# Mutations in a minibinder designed against ADP-ribose pyrophosphatase YjhB

The target was YjhB, a NUDIX-family ADP-ribose pyrophosphatase from *Sporolactobacillus*, and the binder was a helical protein of 67 residues.

Target sequence, possibly a single domain: MGYVQDLRRKLGHDPVMLVGAVAIIHDGNGAVLLQKRKFPIGSWGLPGGLMELGESAEQTAIREVREETGLTVSGLQLFQVYSGTKTPSVADNGDQYYPVTIAYVTDTFEGKWKIDPEESETFEFRKQHELPKLILKNQRKIIDDYFNCQNKK

Starting binder: VSRAIRKLMELFDIDEEDVYEYLREIAEKFSGEDDPREEFVRRMMRALGVSREEAEELWAEAAEYLQ

Co-folded model of the target and the binder:
Amino acid sequence: MGYVQDLRRKLGHDPVMLVGAVAIIHDGNGAVLLQKRKFPIGSWGLPGGLMELGESAEQTAIREVREETGLTVSGLQLFQVYSGTKTPSVADNGDQYYPVTIAYVTDTFEGKWKIDPEESETFEFRKQHELPKLILKNQRKIIDDYFNCQNKK
Amino acid sequence: VSRAIRKLMELFDIDEEDVYEYLREIAEKFSGEDDPREEFVRRMMRALGVSREEAEELWAEAAEYLQ
């Protein structure tokens, strides 16, 4: 049984703070891997998810990328930590939480694509000028920050 | 502006006109289903945590644009 499920069983729907990790996987040619999510339908974001007990944030990013894409990432470098959102995020079952999101960056990924059809419609590498409009708000900031850092060179 | 539309504006940090385009695109995606309205409503309830009534209001907005 997962940590978030255990916590909710004990606390119900009260707002909680949860920690997650996402991966900025880039192709070395100006494009970042984006997930087109099944939930919310039509939305885009970075691959990643919430930490389980006993995991590091790096392990979370690796696990979630593996689960969602079939790929194994390595060589993760800490990019930034995002916290302090003023309104809660809402999970698909209505539970509320305030995320702390740890973003990693890497260009090292291997393996064969095995997309989890329960979670994702597709994955695409997108350059800055190709970013879809319907990116989840909190993840748009991460993606924009990444490209802004690249453009300051 | 309904609560459901505001939730979509917040979710993607987009304006109201962009929300209507989103709703139309989602509704068109389900146009080939046996029950497009039910698929749309169910997905919006899940995505936004809103009531069936609120999701049905979103469908009414989207359906207007399909016709």
């Amino acid at each position: 049984m997962g940590y978030v499920q255990d916590l909710r069983r004990k606390l119900g729907h009260d707002p909680v703070m949860l920690v997650g990790a996402v991966a900025i996987i880039h192709d070395g040619n100006g494009a970042v891997l984006l997930q087109k999510r099944k939930f919310p339908i039509g939305s885009w974001g970075l691959p990643g998810g919430l930490m389980e007990l006993g995991e590091s944030a790096e392990q979370t990013a690796i696990r979630e990328v593996r689960e969602e894409t079939g790929l194994t990432v390595s060589g993760l470098q800490l990019f930034q930590v995002y916290s302090g959102t003023k309104t809660p995020s809402v999970a698909d079952n209505g539970d509320q939480y305030y995320p702390v999101t740890i973003a990693y960056v890497t260009d090292t990924f291997e393996g064969k694509w095995k997309i989890d059809p329960e979670e994702s419609e597709t994955f695409e590498f997108r350059k800055q000028h190709e970013l879809p409009k319907l990116i989840l708000k909190n993840q748009r900031k991460i993606i924009d920050d990444y490209f802004n850092c690249q453009n300051k060179k | 502006v309904s609560r459901a539309i505001r939730k979509l504006m917040e979710l993607f940090d987009i304006d109201e006109e962009d929300v209507y385009e989103y709703l139309r695109e989602i509704a068109e995606k389900f146009s080939g289903e046996d029950d497009p309205r039910e698929e749309f409503v169910r997905r919006m309830m899940r995505a936004l945590g809103v009531s069936r009534e609120e999701a049905e209001e979103l469908w009414a907005e989207a359906a207007e644009y399909l016709q």

The site centered on two stretches of the target, K38–S43 and K133–K137, both mostly loop and both mixing hydrophobic residues with lysines. T87, D92 and E121 lay nearby. All structures and outcomes below were computed, and none was tested experimentally. Each variant was compared with the baseline, the best design up to that point.

## F12M/I26S

F12M/I26S was far less likely to bind, by the model. Binder F12, in helix 1, had rested against target S43, L134, I135 and L136, while I26, in helix 2, met target I41. The variant could not be placed reliably. Losing the aromatic ring, the hydrophobic contact at 26, or both could have been responsible.

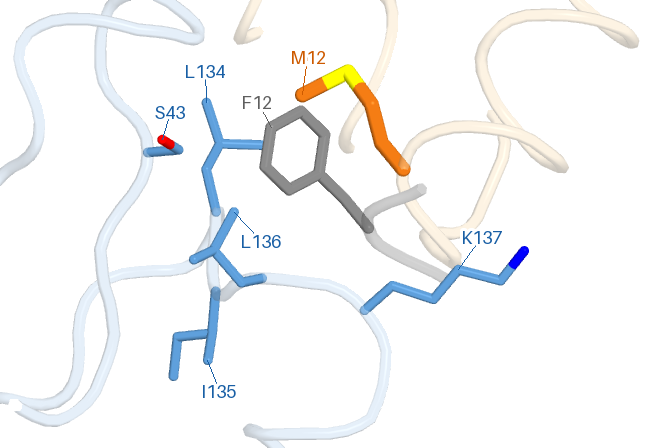
F12M beside target S43 and L134–K137, with the old side chain gray, the new one orange and target residues blue. Only one of the repeated predictions is pictured each time, with dashes for its possible hydrogen bonds; only those that persist from model to model count as bonds in the text.

## F30M

F30M left predicted affinity about unchanged. In binder helix 2, methionine only grazed target I41, which phenylalanine had contacted more fully, and binder R43 gained contact with I41. The ring at 30 appeared dispensable, but the baseline was kept.

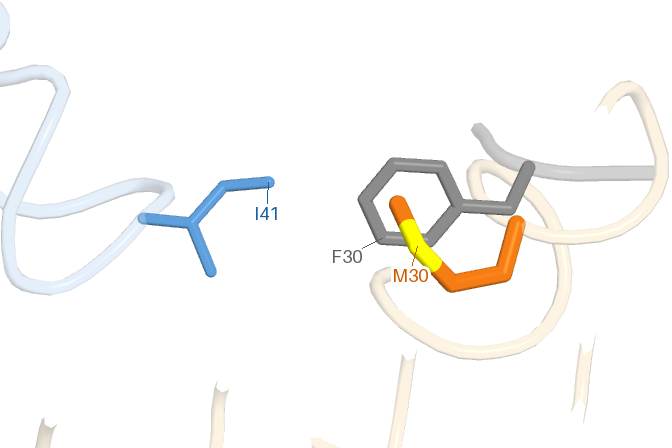
F30M beside target I41.

## F12L

F12L was predicted to diminish binding sharply, and no dependable binding arrangement emerged. Leucine is hydrophobic but lacks phenylalanine's broad, flat ring. This single mutation suggested that the surface formed by target S43 and L134–L136 needed that size or shape.

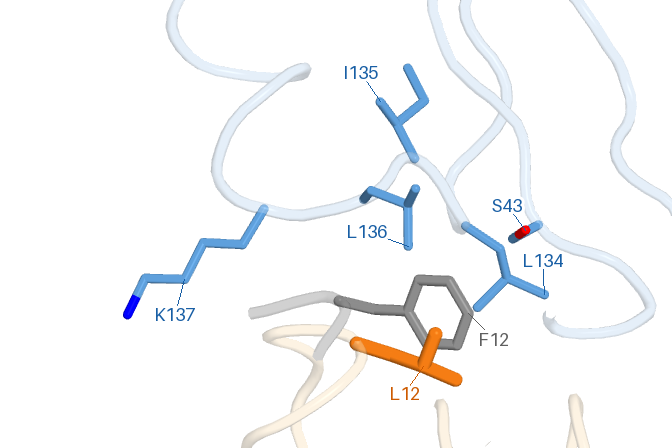
F12L laid onto the earlier design's pose, with target S43 and L134–K137.

## R43H

R43H raised predicted affinity greatly and became the baseline. Arginine, in binder helix 3, had only brushed target I41. Histidine lay against target F39, P40 and I41 and hydrogen-bonded to the I41 backbone, although binder F12 lost its contact with target I135. A compact ring with polar nitrogens probably suited a loop offering both nonpolar side chains and an accessible backbone.

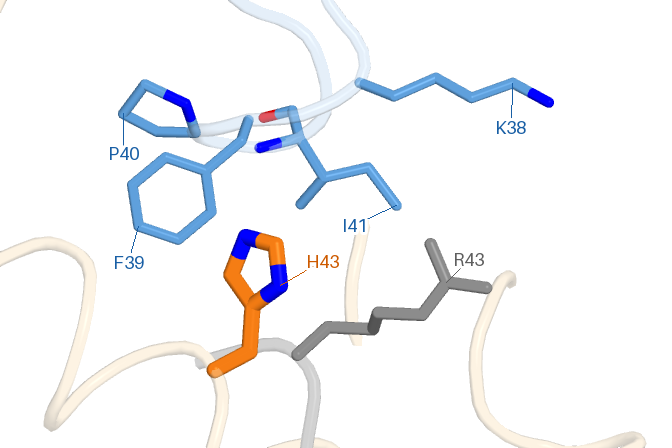
R43H beside target K38, F39, P40 and I41.

## F12R/L48Y

F12R/L48Y ranked far lower, with no reliable placement on the target. Binder F12 had contacted target S43, L134 and L136, whereas L48, in helix 3, had no persistent target contact. A charge at this largely nonpolar patch was a plausible cause, though an effect of L48Y on the binder's fold could not be excluded.

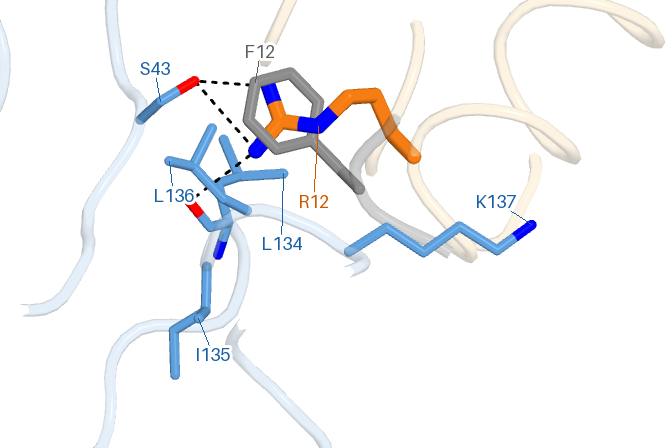
F12R beside target S43 and L134–K137.

## D13N/Y22F/L48K

Predicted affinity was much lower for D13N/Y22F/L48K, and its position on the target was uncertain. Binder loop residue D13 had touched target K137. Y22, in helix 2, had contacted target L134 and hydrogen-bonded to the backbone of target I41, a bond that phenylalanine's side chain cannot make. Lysine at 48 might also have disturbed the fold, and the effects were not separated.

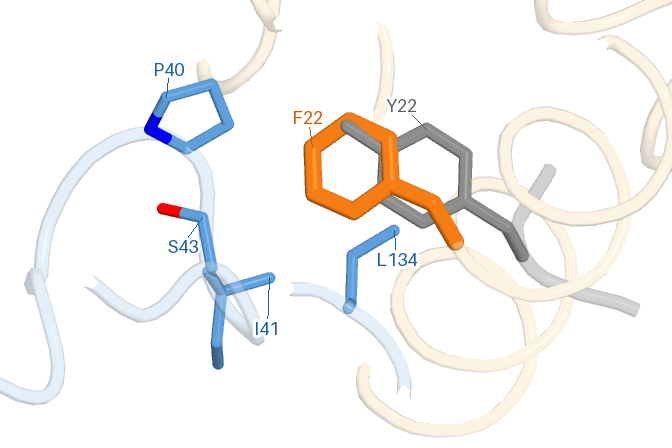
Y22F beside target P40, I41, S43 and L134.

## E10D/D13L/D18S

E10D/D13L/D18S ranked level with the baseline and was not adopted. D10, in binder helix 1, preserved the salt bridge to target K137, and L13 still touched that lysine. S18, in helix 2, gave up the salt bridge to target K133 and made only slight contact. Negative charge at 13 and 18 therefore seemed unnecessary in this combination.

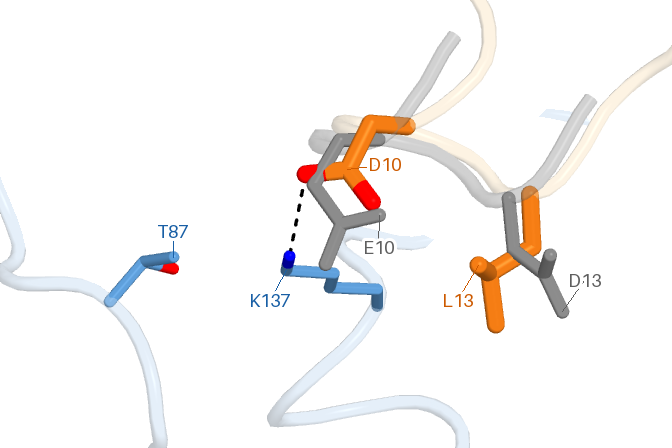
E10D and D13L beside target T87 and K137.

## E10L/L11Y/F12L

By the model, E10L/L11Y/F12L was much less likely to bind, and its pose was unresolved. The mutations removed the acid that paired with target K137, enlarged the binder residue that met target P40 and L136, and took away the ring at 12. F12L alone had already caused a large drop, so little could be learned about the other two.

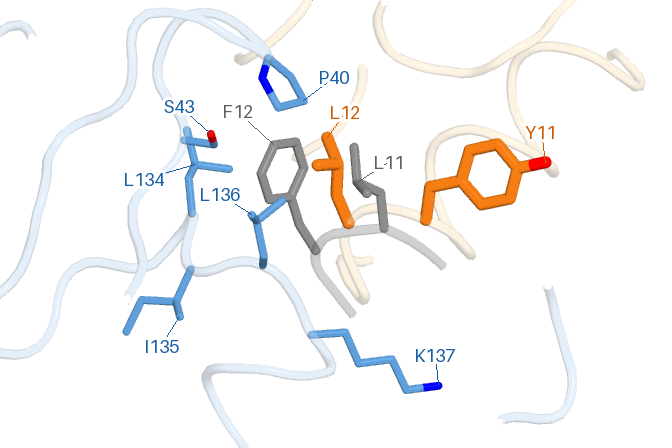
F12L and L11Y laid onto the earlier design's pose, with target P40, S43 and L134–K137.

## I14W/Y22I/L48G

I14W/Y22I/L48G ranked far below the baseline and yielded no trustworthy complex. Binder loop residue I14 had lightly touched target K133 and L134, and tryptophan added considerable bulk there. Y22I removed the hydroxyl available to the target I41 backbone, while glycine at 48 could have weakened helix 3. Any of these might have contributed.

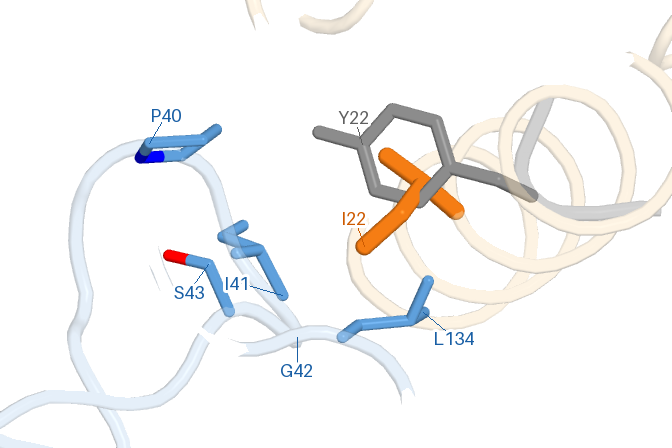
Y22I beside target P40–S43 and L134.

## E10D

E10D alone made no appreciable difference to predicted binding and was not retained. The shorter acid lay less closely along target K137 but kept the salt bridge, suggesting that either length served.

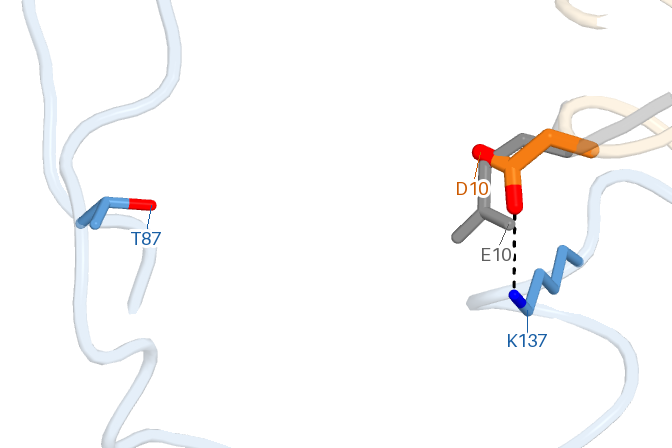
E10D beside target T87 and K137.

## L11I/D18E/R46H

L11I/D18E/R46H was predicted to diminish binding substantially. Binder I11 kept the backbone-to-backbone hydrogen bond with target K137 but lost leucine's contacts with target P40 and L136. E18 maintained the salt bridge to target K133. H46, in helix 3, still met target F39 but lacked arginine's hydrogen bond to the target D92 backbone, and binder F30 lost contact with target I41. The contacts pointed toward positions 11 and 46 without distinguishing between them.

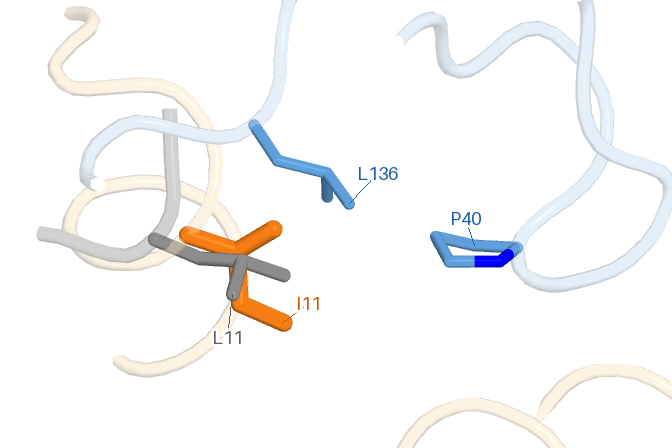
L11I beside target P40 and L136.

## R37E/M44F

R37E/M44F was more likely to bind, by the model, and became the baseline. Neither position, both in binder helix 3, made persistent target contact before or after, and binder K29 lost its contact with target I41. The contacts thus did not explain the gain. Altered charge or packing within the binder was a possibility.

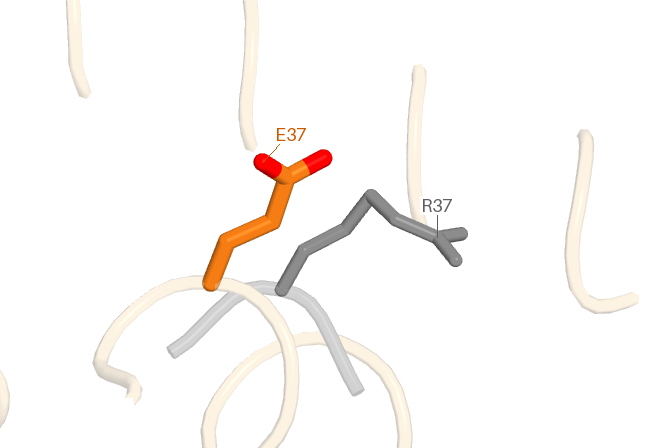
R37E, with no target residue close enough to be drawn.

## E10D/D34G

E10D/D34G ranked about equal to the baseline, which was kept. Binder E10 now rested against target T87, whereas D10 formed a salt bridge and a hydrogen bond involving backbone with target K137. Loop position 34 had no lasting target contact with either residue. The added polar contacts brought no net predicted gain.

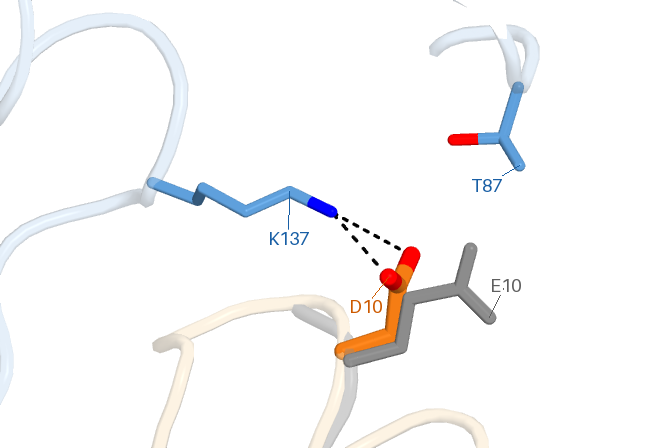
E10D beside target T87 and K137.

## A4P/I26V/H43S

Predicted affinity was lower for A4P/I26V/H43S. Serine at binder position 43 only skimmed target F39 and I41, losing histidine's contact with P40 and its hydrogen bond to the I41 backbone. Binder V26 still met target I41, and K29 regained contact with it. Loss of the histidine was the likeliest cause, although proline at 4, which made no steady target contact, could have distorted helix 1.

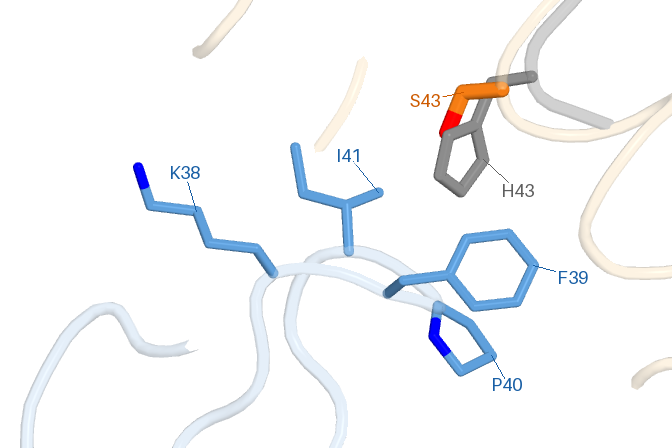
H43S beside target K38, F39, P40 and I41.

## V1P/E10D/F30L

V1P/E10D/F30L was predicted to boost binding and became the baseline. Binder D10 exchanged contact with target T87 for a salt bridge to K137, L30 touched target I41 more lightly than F30 had, and the N-terminal residue remained without stable target contact. Because earlier variants containing E10D had been neutral, the salt bridge alone was an unconvincing explanation, and the source of the gain remained unclear.

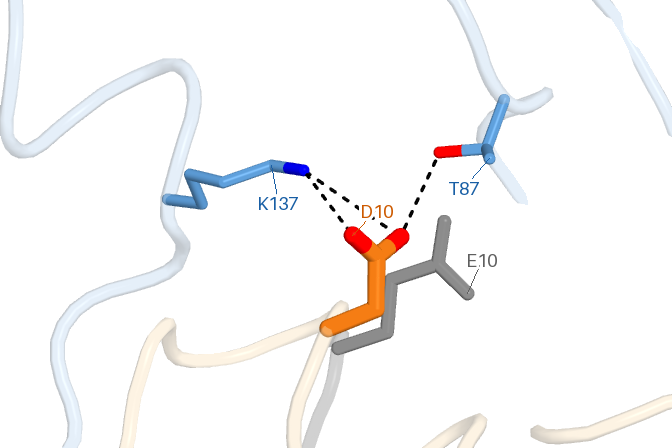
E10D beside target T87 and K137.

## K29Y/R46N

K29Y/R46N ranked lower. Binder K29, in helix 2, had formed a salt bridge with target E121 while lying near the like-charged target K36, and tyrosine replaced both interactions with contact to target I41. N46 still met target F39 but lost the hydrogen bond to the D92 backbone, and binder I14 lost contact with target K133. The lost polar interactions may have outweighed the new contact.

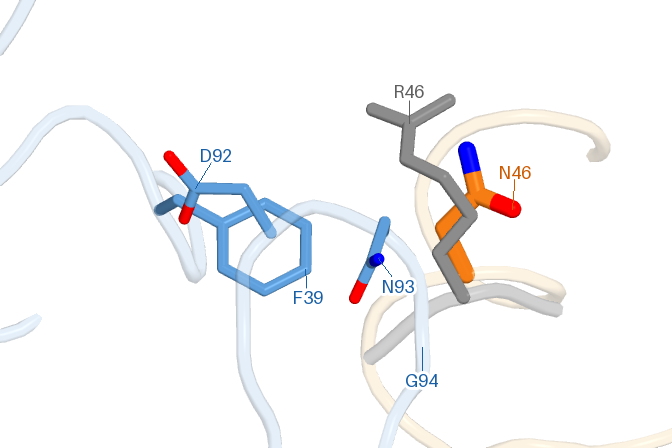
R46N beside target F39, D92, N93 and G94.

## Final design and preferences of the target

The best design carried V1P/E10D/F30L/R37E/R43H/M44F. It ranked far higher than the starting binder, and its interface was predicted with confidence.

Final binder: PSRAIRKLMDLFDIDEEDVYEYLREIAEKLSGEDDPEEEFVRHFMRALGVSREEAEELWAEAAEYLQ

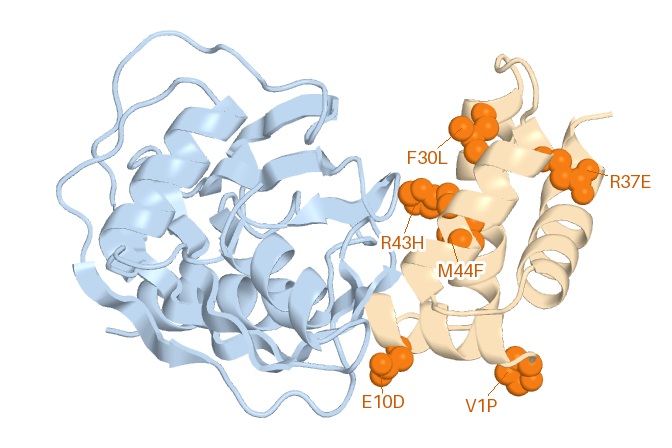
The final complex, with the target pale blue, the binder pale orange and side chains that differ from the start as orange spheres.

The predictions favored phenylalanine at binder position 12, against target S43 and L134–L136, and histidine at 43, against target F39–I41 and bonded to the I41 backbone. These were the preferences best supported by single mutations. Evidence from combined mutations also favored keeping L11 against target L136, Y22 reaching the target I41 backbone, and the long R46 spanning target F39 and the D92 backbone. A hydrophobic residue at 26, on target I41, and K29, paired with target E121, had similarly indirect support.

Either acid served at binder position 10, near target K137, while positions 13, 18 and 30 tolerated the substitutions in neutral or improved variants. E37 and F44 were favored as a pair, for reasons the interface did not reveal. The predictions argued against losing the ring at 12, placing arginine or serine at 43, and removing side chains that hydrogen-bonded to the target backbone. They also counseled caution at L48, since every variant altering it ranked far lower, though always alongside an interface mutation.